# Nanobody edits at a helical surface of a DUF86 domain-containing protein

The nanobody covered a mostly helical surface of a bacterial DUF86 domain-containing protein, where aliphatic side chains lay among charged and polar ones beside a short loop. All structures and binding effects were computed, not measured.

Target sequence: MQPEERDPAYLWDMLIVARSVVEFTHDITRDAFLSDNRDAEIIRLAVERKLEILGEAARRVSPHFRETHPEIPRAQIIGLRNLISHEYDRVDHERIYAIAREEAPQLIALLEPLIPPLPPTEDD

Starting nanobody: EVQLVESGGGLVQPGRSLTLSCAASGFTVRAANMGWYRQAPGKQRELVAAINVVSTNYADSVKGRFTISRDNAKNSIYLQMNSLRPEDTALYYCAAKPLFSEDIYWGQGTQVTVSS

Modelled complex:
């Protein structure tokens, strides 16, 4: 199997995960997300895990996809794990909330036209 | 290597129009948070208009008079400024924050002067 033949699966993973991040944060305000309580902690951990999965899927897309779709910010998505690193127990939850509320919806809009269903319905 | 180059500024009479352009290189404007900011002498830089993948946003002072737009083929954004007023006089900057980037990039600015 050619590497680019697996790209649709990785793009689907990215899309599904980005949608989850938006859904998990749809009804929580910034201040509530940042608050020091159990419900907020659960949501933050779920979003952080989803962003790790998003970065892994982005890492796996082929060089061919990267070259033909420079509008997808692959390197930046892969680097999201650096925002959620526990090396020094530093997690920028405000930045994670902004990613979830402001940037994930934009990524969804960029990905949807690139991901054909079976059979494809949004072909270039 | 990211560059933003503004153009289209000038001296105009009140009530007239101008179109500003911002040509981008080193990233795709389609996948960026972009905007126009302005700074009048002695004042803080303020947001005028913003555009991203899904939406646009305007400062209250320019709503209905200014329009931001994007041309993906030319990798550029524009600001159409109608019904210009003396208080619109400022140095206008293009700014970009590519999606998921930590960095904001700025152009050098283009001067707009609205005077009789």
């Amino acid at each position: 199997m050619q590497p680019e033949e697996r790209d649709p699966a990785y793009l689907w993973d990215m899309l599904i995960v980005a949608r989850s991040v938006v859904e998990f944060t749809h009804d929580i305000t910034r201040d509530a997300f940042l608050s020091d309580n159990r419900d907020a902690e659960i949501i933050r951990l779920a979003v952080e895990r989803k962003l790790e999965i998003l970065g892994e899927a982005a890492r796996r897309v082929s060089p061919h996809f990267r070259e033909t779709h420079p509008e997808i910010p692959r390197a930046q998505i892969i680097g999201l794990r650096n925002l959620i690193s526990h090396e020094y127990d530093r997690v920028d939850h405000e930045r994670i909330y902004a990613i979830a509320r402001e940037e994930a919806p934009q990524l969804i809009a960029l990905l949807e036209p690139l991901i054909p269903p079976l059979p494809p319905t949004e072909d270039d | 290597e990211v560059q933003l180059v503004e153009s289209g500024g000038g001296l105009v009479q009140p009530g007239r129009s101008l179109t500003l352009s911002c040509a981008a290189s080193g990233f795709t404007v389609r996948a960026a948070n972009m905007g126009w900011y302005r700074q009048a002498p002695g004042k803080q830089r303020e947001l005028v208009a913003a555009i991203n993948v899904v939406s646009t946003n305007y400062a209250d002072s320019v709503k209905g008079r200014f329009t931001i737009s994007r041309d993906n083929a030319k990798n550029s954004i524009y600001l159409q400024m109608n019904s210009l007023r003396p208080e619109d006089t400022a140095l206008y900057y293009c700014a970009a924050k590519p999606l998921f980037s930590e960095d904001i990039y700025w152009g050098q600015g283009t001067q707009v002067t609205v005077s009789s």

Residues were numbered sequentially along each chain, not by an antibody scheme. The target's loop contributed P70, E71 and P73, and its helices contributed residues from Q76 to L83 and from R95 to L110. Each candidate was made by editing the reference, the best nanobody so far, and was compared with it.

1. The first candidate combined A31G in CDR1 with N52G in CDR2. A31 had rested against target E71, and N52 against target Q106. By the model's reckoning, the variant was a weaker binder than the reference and was set aside. G31 only grazed target E71 and L110, and G52 hardly reached Q106. Lost packing was a plausible cause, although the two effects could not be separated.

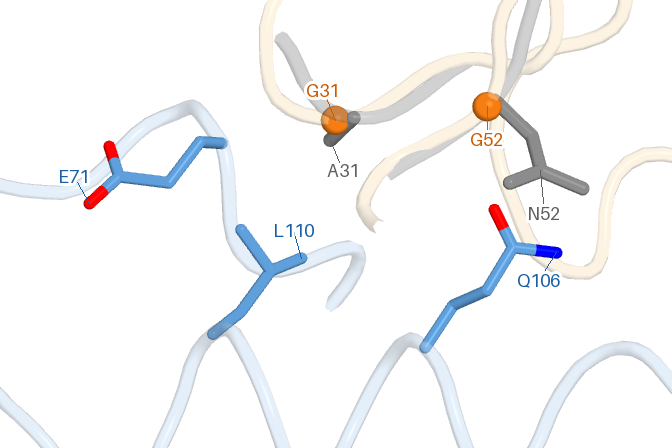
A31G and N52G, with old side chains in gray, new ones in orange, and target E71, Q106 and L110 in blue. Throughout, dashed lines are the polar contacts of just the one model drawn; a bond that most other predictions lack is treated as absent in the text.

2. R30F replaced a CDR1 arginine lying against target E71 and L110, while E102R replaced a CDR3 glutamate salt-bridged to target R95. Predicted recognition of the target was far poorer than in the reference, and neither edit was kept. F30 retained both neighbors, but R102 found no stable partner, suggesting that the broken salt bridge contributed.

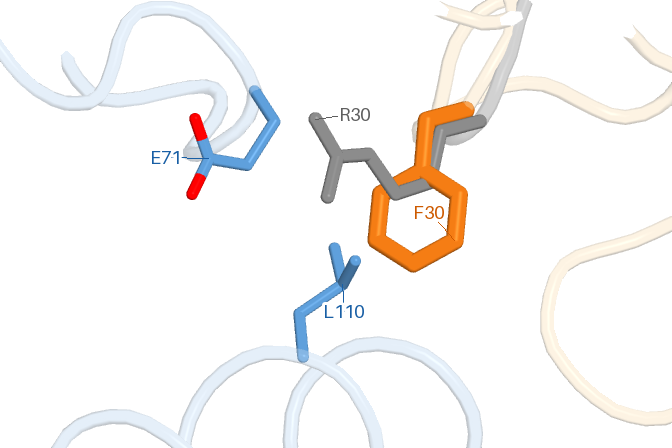
R30F beside target E71 and L110.

3. F100R and S101T altered CDR3. F100 had nestled among target P73, Q76, I77, L80, I99, E103 and L107, with a backbone hydrogen bond to E103, while S101 had brushed target R95. Our model suggested that the pair severely hindered recognition, and it was dropped. The variant could not be placed reliably on the target, possibly because a charged arginine was ill suited to the largely hydrophobic pocket around F100.

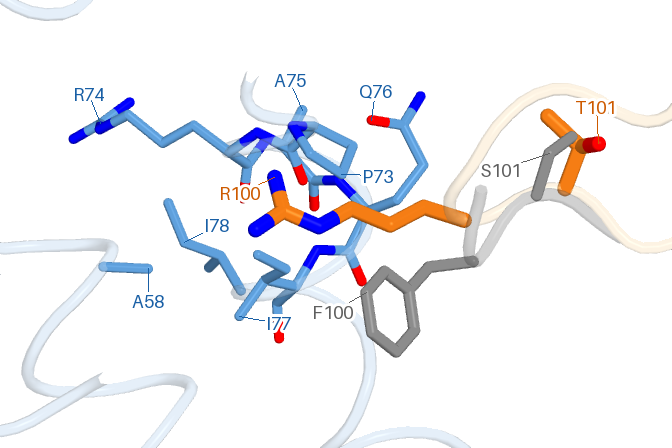
F100R and S101T overlaid on the reference pose, with target residues including P73, Q76 and I77.

4. N33T changed a CDR1 asparagine that hydrogen-bonded to target Q106, and F100N changed the phenylalanine in the pocket. Predicted affinity declined steeply from the reference, which was retained. No dependable binding geometry emerged. A small, polar asparagine would be expected to fill the pocket poorly, although the edit at binder position 33 may also have mattered.

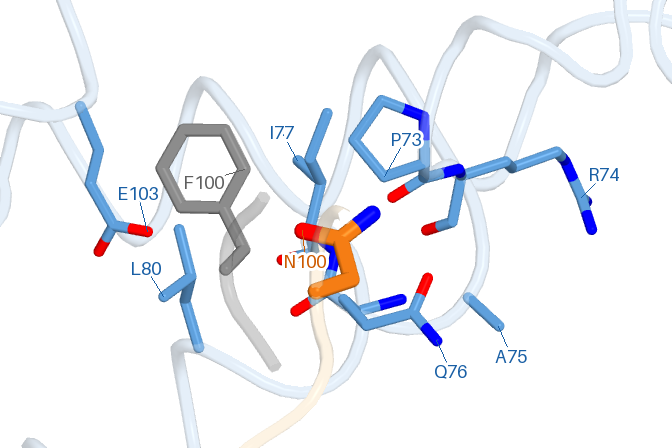
F100N overlaid on the reference pose, near target P73, Q76, I77, L80 and E103.

5. T28A in CDR1 was paired with N52R. T28 had contacted target E71, and N52 target Q106. Carrying these edits, the nanobody was predicted to bind more weakly than the reference and was not taken further. Both contacts persisted, R52 added a salt bridge to the target's E102, and binder S101 gained a backbone hydrogen bond to target R95. These contacts did not explain the decline.

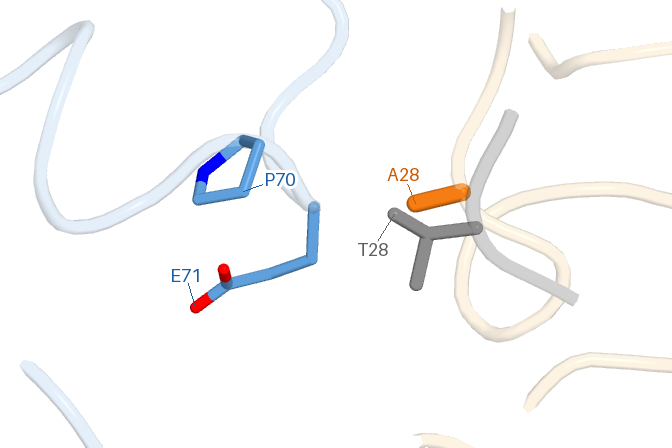
T28A beside target P70 and E71.

6. E102R alone reversed the charge of the binder glutamate that paired with target R95. The model rated this variant a weaker binder than the reference, so the glutamate stayed. R102 only skimmed target L83, and the salt bridge was gone, although binder S101 again gained its backbone bond to R95. An acidic partner for R95 appeared useful. The larger decline in candidate 2 suggested that R30F had carried a further cost there.

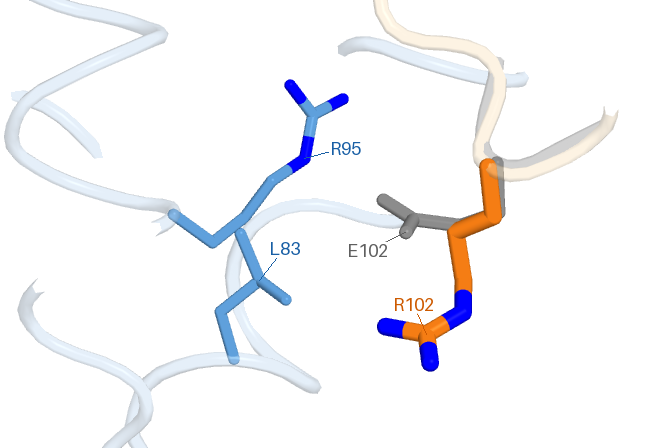
E102R with target L83 and R95.

7. L99H and F100L changed adjacent CDR3 residues. L99 had lain against target P73, E103 and Q106, beside the pocket holding F100. Modelled recognition was much poorer than in the reference, and the edits were discarded. The binder's position was uncertain. Histidine added polarity and leucine removed the aromatic ring at position 100, either of which could have loosened the hydrophobic fit.

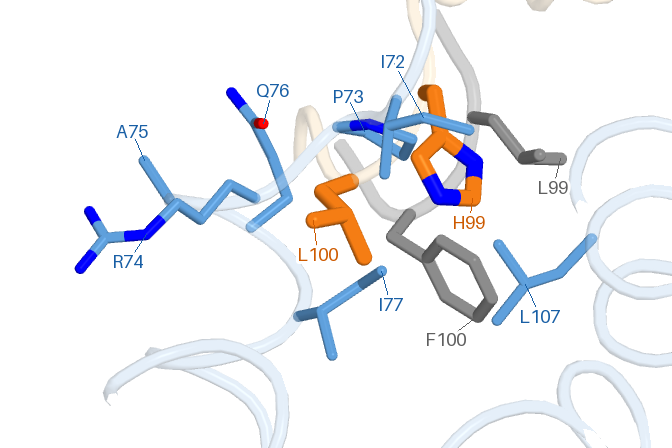
L99H and F100L overlaid on the reference pose, near target P73, Q76, I77 and L107.

8. V54I enlarged a CDR2 valine touching target Q106, and S101G removed a side chain at the fringe of target R95. Our model suggested that the pair enhanced recognition, and this candidate became the reference. I54 stayed against Q106 and G101 formed a backbone hydrogen bond to R95, while binder R30 lost its packing with target E71. Glycine's flexibility may have eased the backbone into place, or isoleucine may have buried more surface, but neither edit was tested alone.

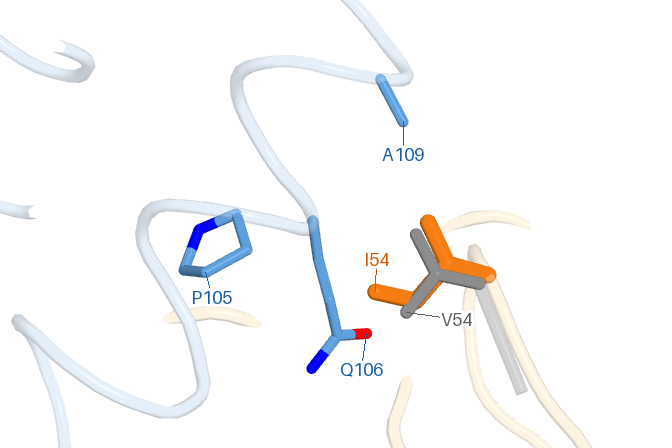
V54I with target P105, Q106 and A109.

9. P98I replaced a CDR3 proline that scarcely reached target E103. Computed affinity improved over the reference, and the edit was carried forward. I98 settled against target Q76. Elsewhere, binder R30 regained target E71 and binder E102 added packing against target R95, while F100 lost target P73. The benefit probably came from the new contact, release of proline's backbone constraint, or both.

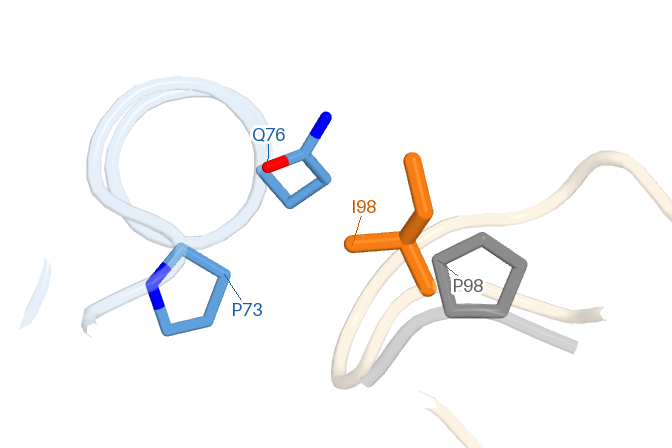
P98I beside target P73 and Q76.

10. G101Y and E102P were made together. G101 had hydrogen-bonded through its backbone to target R95, and binder E102 had salt-bridged that arginine while lying against it and target L83. With these edits, the nanobody was expected to bind far more weakly than the reference, which stood. Y101 packed and hydrogen-bonded with target Q76, but P102 hardly met R95, and binder R30, I98 and L99 lost packing with target E71, Q76 and P73, respectively. The new contacts apparently could not replace the hold on R95.

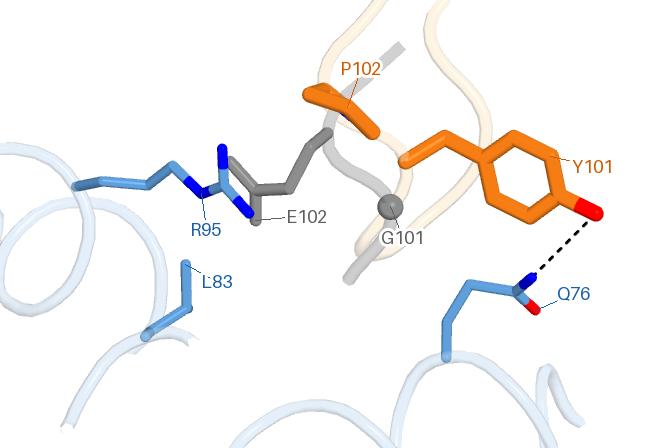
G101Y and E102P with target Q76, L83 and R95.

11. I98N replaced the isoleucine against target Q76, and F100K replaced the ring among target I77, L80, I99 and L107. By the model's reckoning, the variant bound much more weakly than the reference, and it was rejected. Its placement could not be resolved. Lysine would likely be costly to bury among these aliphatic residues, and I98N may have added to the loss.

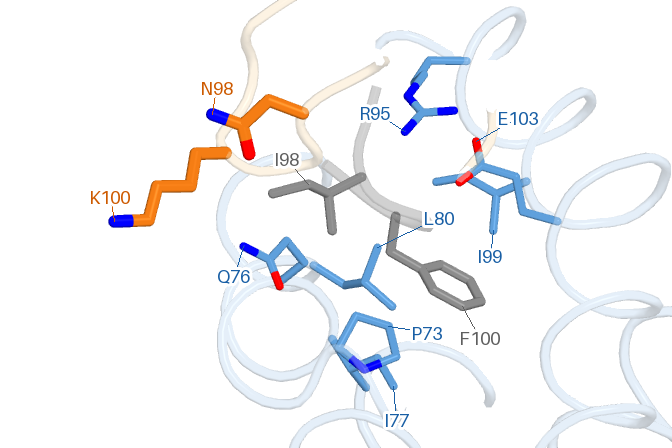
I98N and F100K overlaid on the reference pose, near target Q76, I77, L80 and I99.

12. A31L enlarged the CDR1 alanine resting on target E71. Predicted recognition was far poorer than in the reference, so the edit was not kept. L31 touched both E71 and target P73, and the contacts alone did not account for the decline. One possibility was that the space beside this target loop accommodated only a small residue without strain.

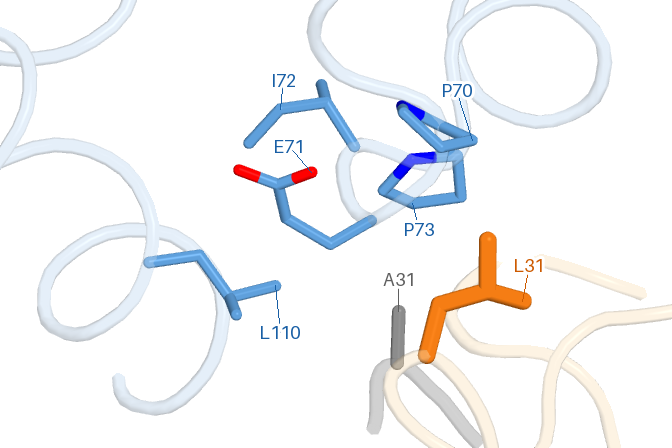
A31L with target P70, E71, I72, P73 and L110.

13. R30L and A31G changed neighboring residues that both lay against target E71. Our model suggested that they enhanced recognition, and both entered the reference. L30 contacted target E71 and L110, which G31 only brushed. Binder V53 and I54 gained packing with target A109 and P105, respectively, although V53 lost its backbone hydrogen bond to target Q106 and binder E102 lost target L83. Leucine beside a compact glycine may have let CDR1 and CDR2 settle onto nonpolar surface, but their separate contributions were unknown.

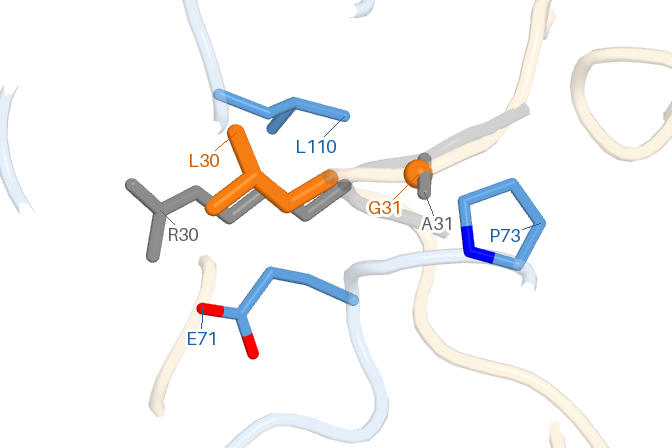
R30L and A31G beside target E71, P73 and L110.

14. V53I was combined with I98N. V53 had covered target Q106, A109 and L110, and I98 had leaned on target Q76. Computed affinity fell sharply from the reference, and neither edit was retained. I53 kept the same partners, whereas N98 made only marginal contact with Q76. Lost packing there was a reasonable explanation, though crowding by I53 could not be excluded.

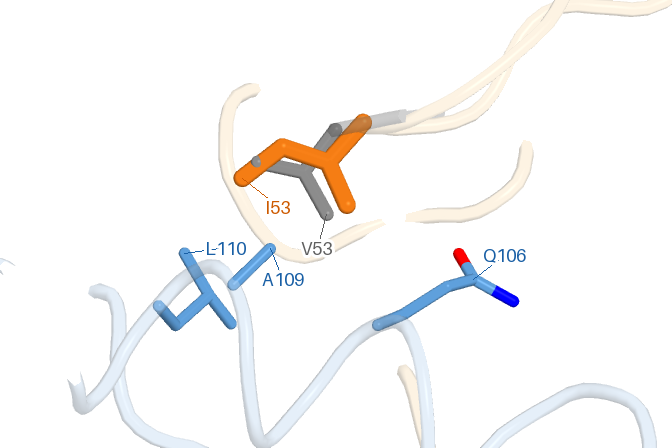
V53I with target Q106, A109 and L110.

15. K97Q neutralized a CDR3 lysine that salt-bridged target E103 while lying near the like-charged target R95. F100Y added a hydroxyl to the pocket residue, whose backbone by then bonded to both R95 and E103. Carrying both, the nanobody was predicted to be a far weaker binder than the reference and was set aside. No reliable pose was obtained. Burial of the hydroxyl, loss of the salt bridge, or both could have been responsible.

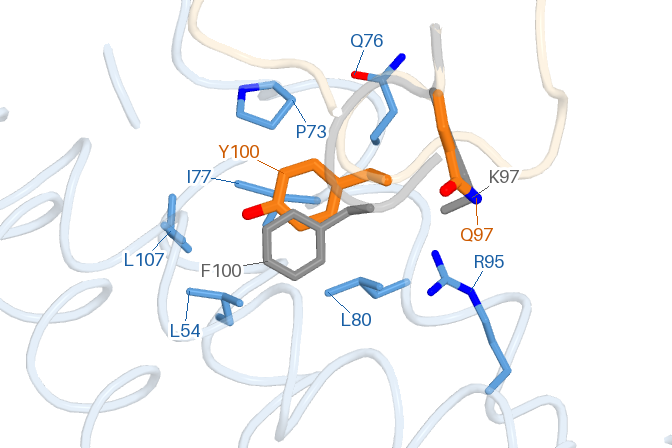
K97Q and F100Y overlaid on the reference pose, near target I77, L80, R95 and L107.

16. N52H replaced the asparagine against target Q106, and G101Q replaced the glycine bonded to target R95. The model judged the variant a much weaker binder than the reference, which was unchanged. Its orientation was too uncertain to assign contacts. Both edits added bulk, which may have been difficult to fit at one or both sites.

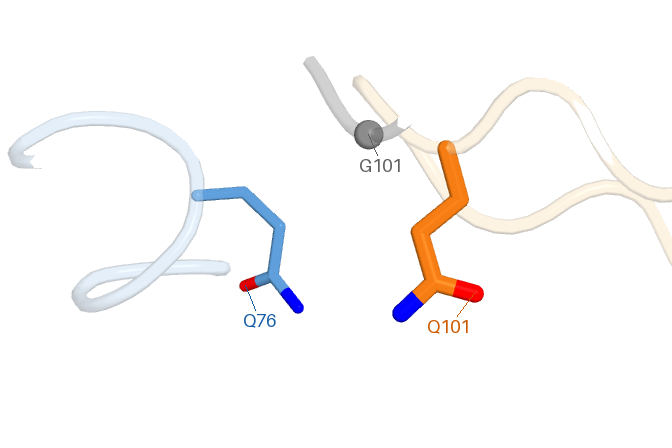
G101Q beside target Q76.

17. L99F and F100L exchanged the order of two CDR3 side chains. L99 had touched target P73, E103, Q106 and L107, and F100 had filled the adjoining pocket. Modelled recognition was far poorer than in the reference, and the exchange was dropped. F99 met target P73, Q106 and L110, while L100 kept the backbone bonds and most pocket contacts. Neither packed against target L107, suggesting that shape and reach mattered beyond hydrophobicity alone.

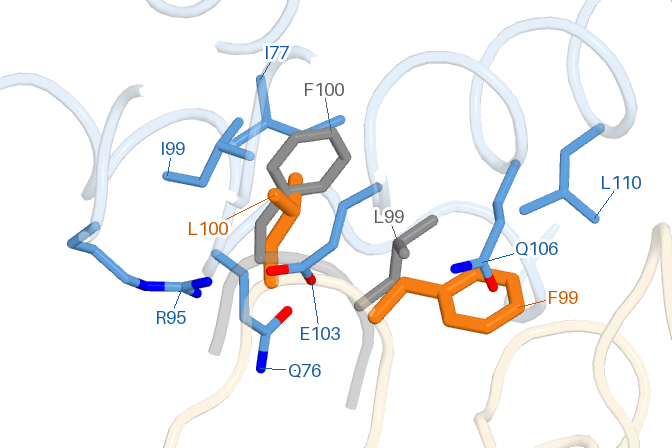
L99F and F100L with target Q76, I77, R95, I99, E103, Q106 and L110.

18. K97L alone replaced the lysine paired with target E103 and close to target R95. Our model suggested that it greatly hindered recognition, so lysine was retained. The variant had no well-defined position on the target. The attraction to E103 probably outweighed any repulsion from R95, and a nonpolar leucine could not supply it.

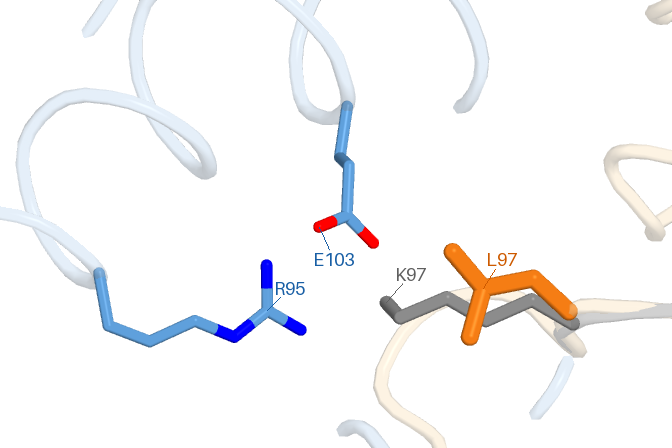
K97L overlaid on the reference pose, with target R95 and E103.

19. T28R lengthened the residue against target E71, and G101A added a methyl group to the glycine bonded to target R95. Predicted affinity showed no clear departure from the reference, which was kept. R28 contacted target P70 as well as E71, and A101 preserved the backbone hydrogen bond. Both edits seemed tolerated, although opposing effects could have cancelled.

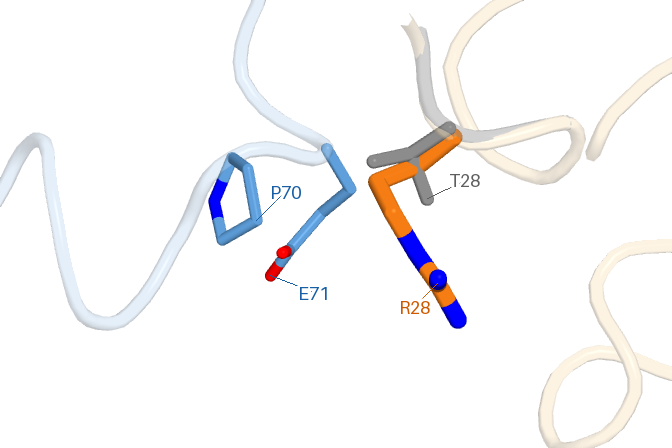
T28R beside target P70 and E71.

The best design overall was candidate 13, which carried R30L, A31G, V54I, P98I and S101G. It was predicted to bind far better than the starting nanobody, and its interface was modelled with confidence.

Final nanobody: EVQLVESGGGLVQPGRSLTLSCAASGFTVLGANMGWYRQAPGKQRELVAAINVISTNYADSVKGRFTISRDNAKNSIYLQMNSLRPEDTALYYCAAKILFGEDIYWGQGTQVTVSS

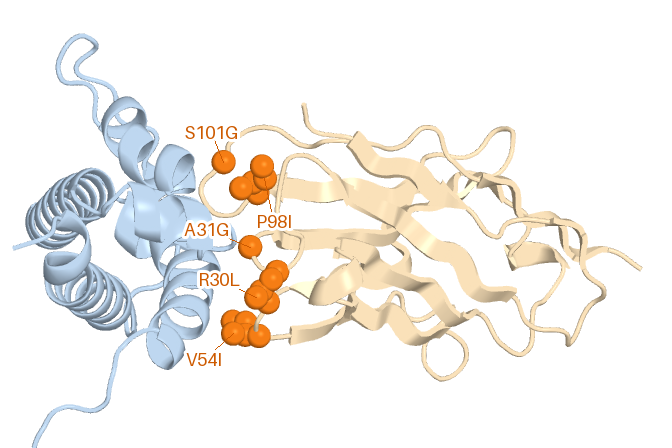
The final complex, with the target in pale blue, the binder in pale orange, and side chains that differ from the start as orange spheres.

The predictions favored a binder that anchored CDR3 in the pocket formed by target I77, L80, I99 and L107. Phenylalanine at binder position 100 filled it, supported by leucine at 99 and by isoleucine at 98 against target Q76. Complementary charges flanked this core, with binder K97 facing target E103 and binder E102 facing target R95. Glycine or alanine at binder position 101 allowed a backbone hydrogen bond to R95.

Outside CDR3, the favored design placed leucine at 30 against target E71 and L110, next to a very small residue at 31. Binder N33 and N52 met target Q106, and aliphatic side chains at 53 and 54 covered the surrounding helix, although none of these four positions was tested alone. The predictions argued against leucine at binder position 31 or 97 and against charge reversal at 102. They also disfavored every candidate that replaced F100, even with leucine or tyrosine, though each of those carried a second edit.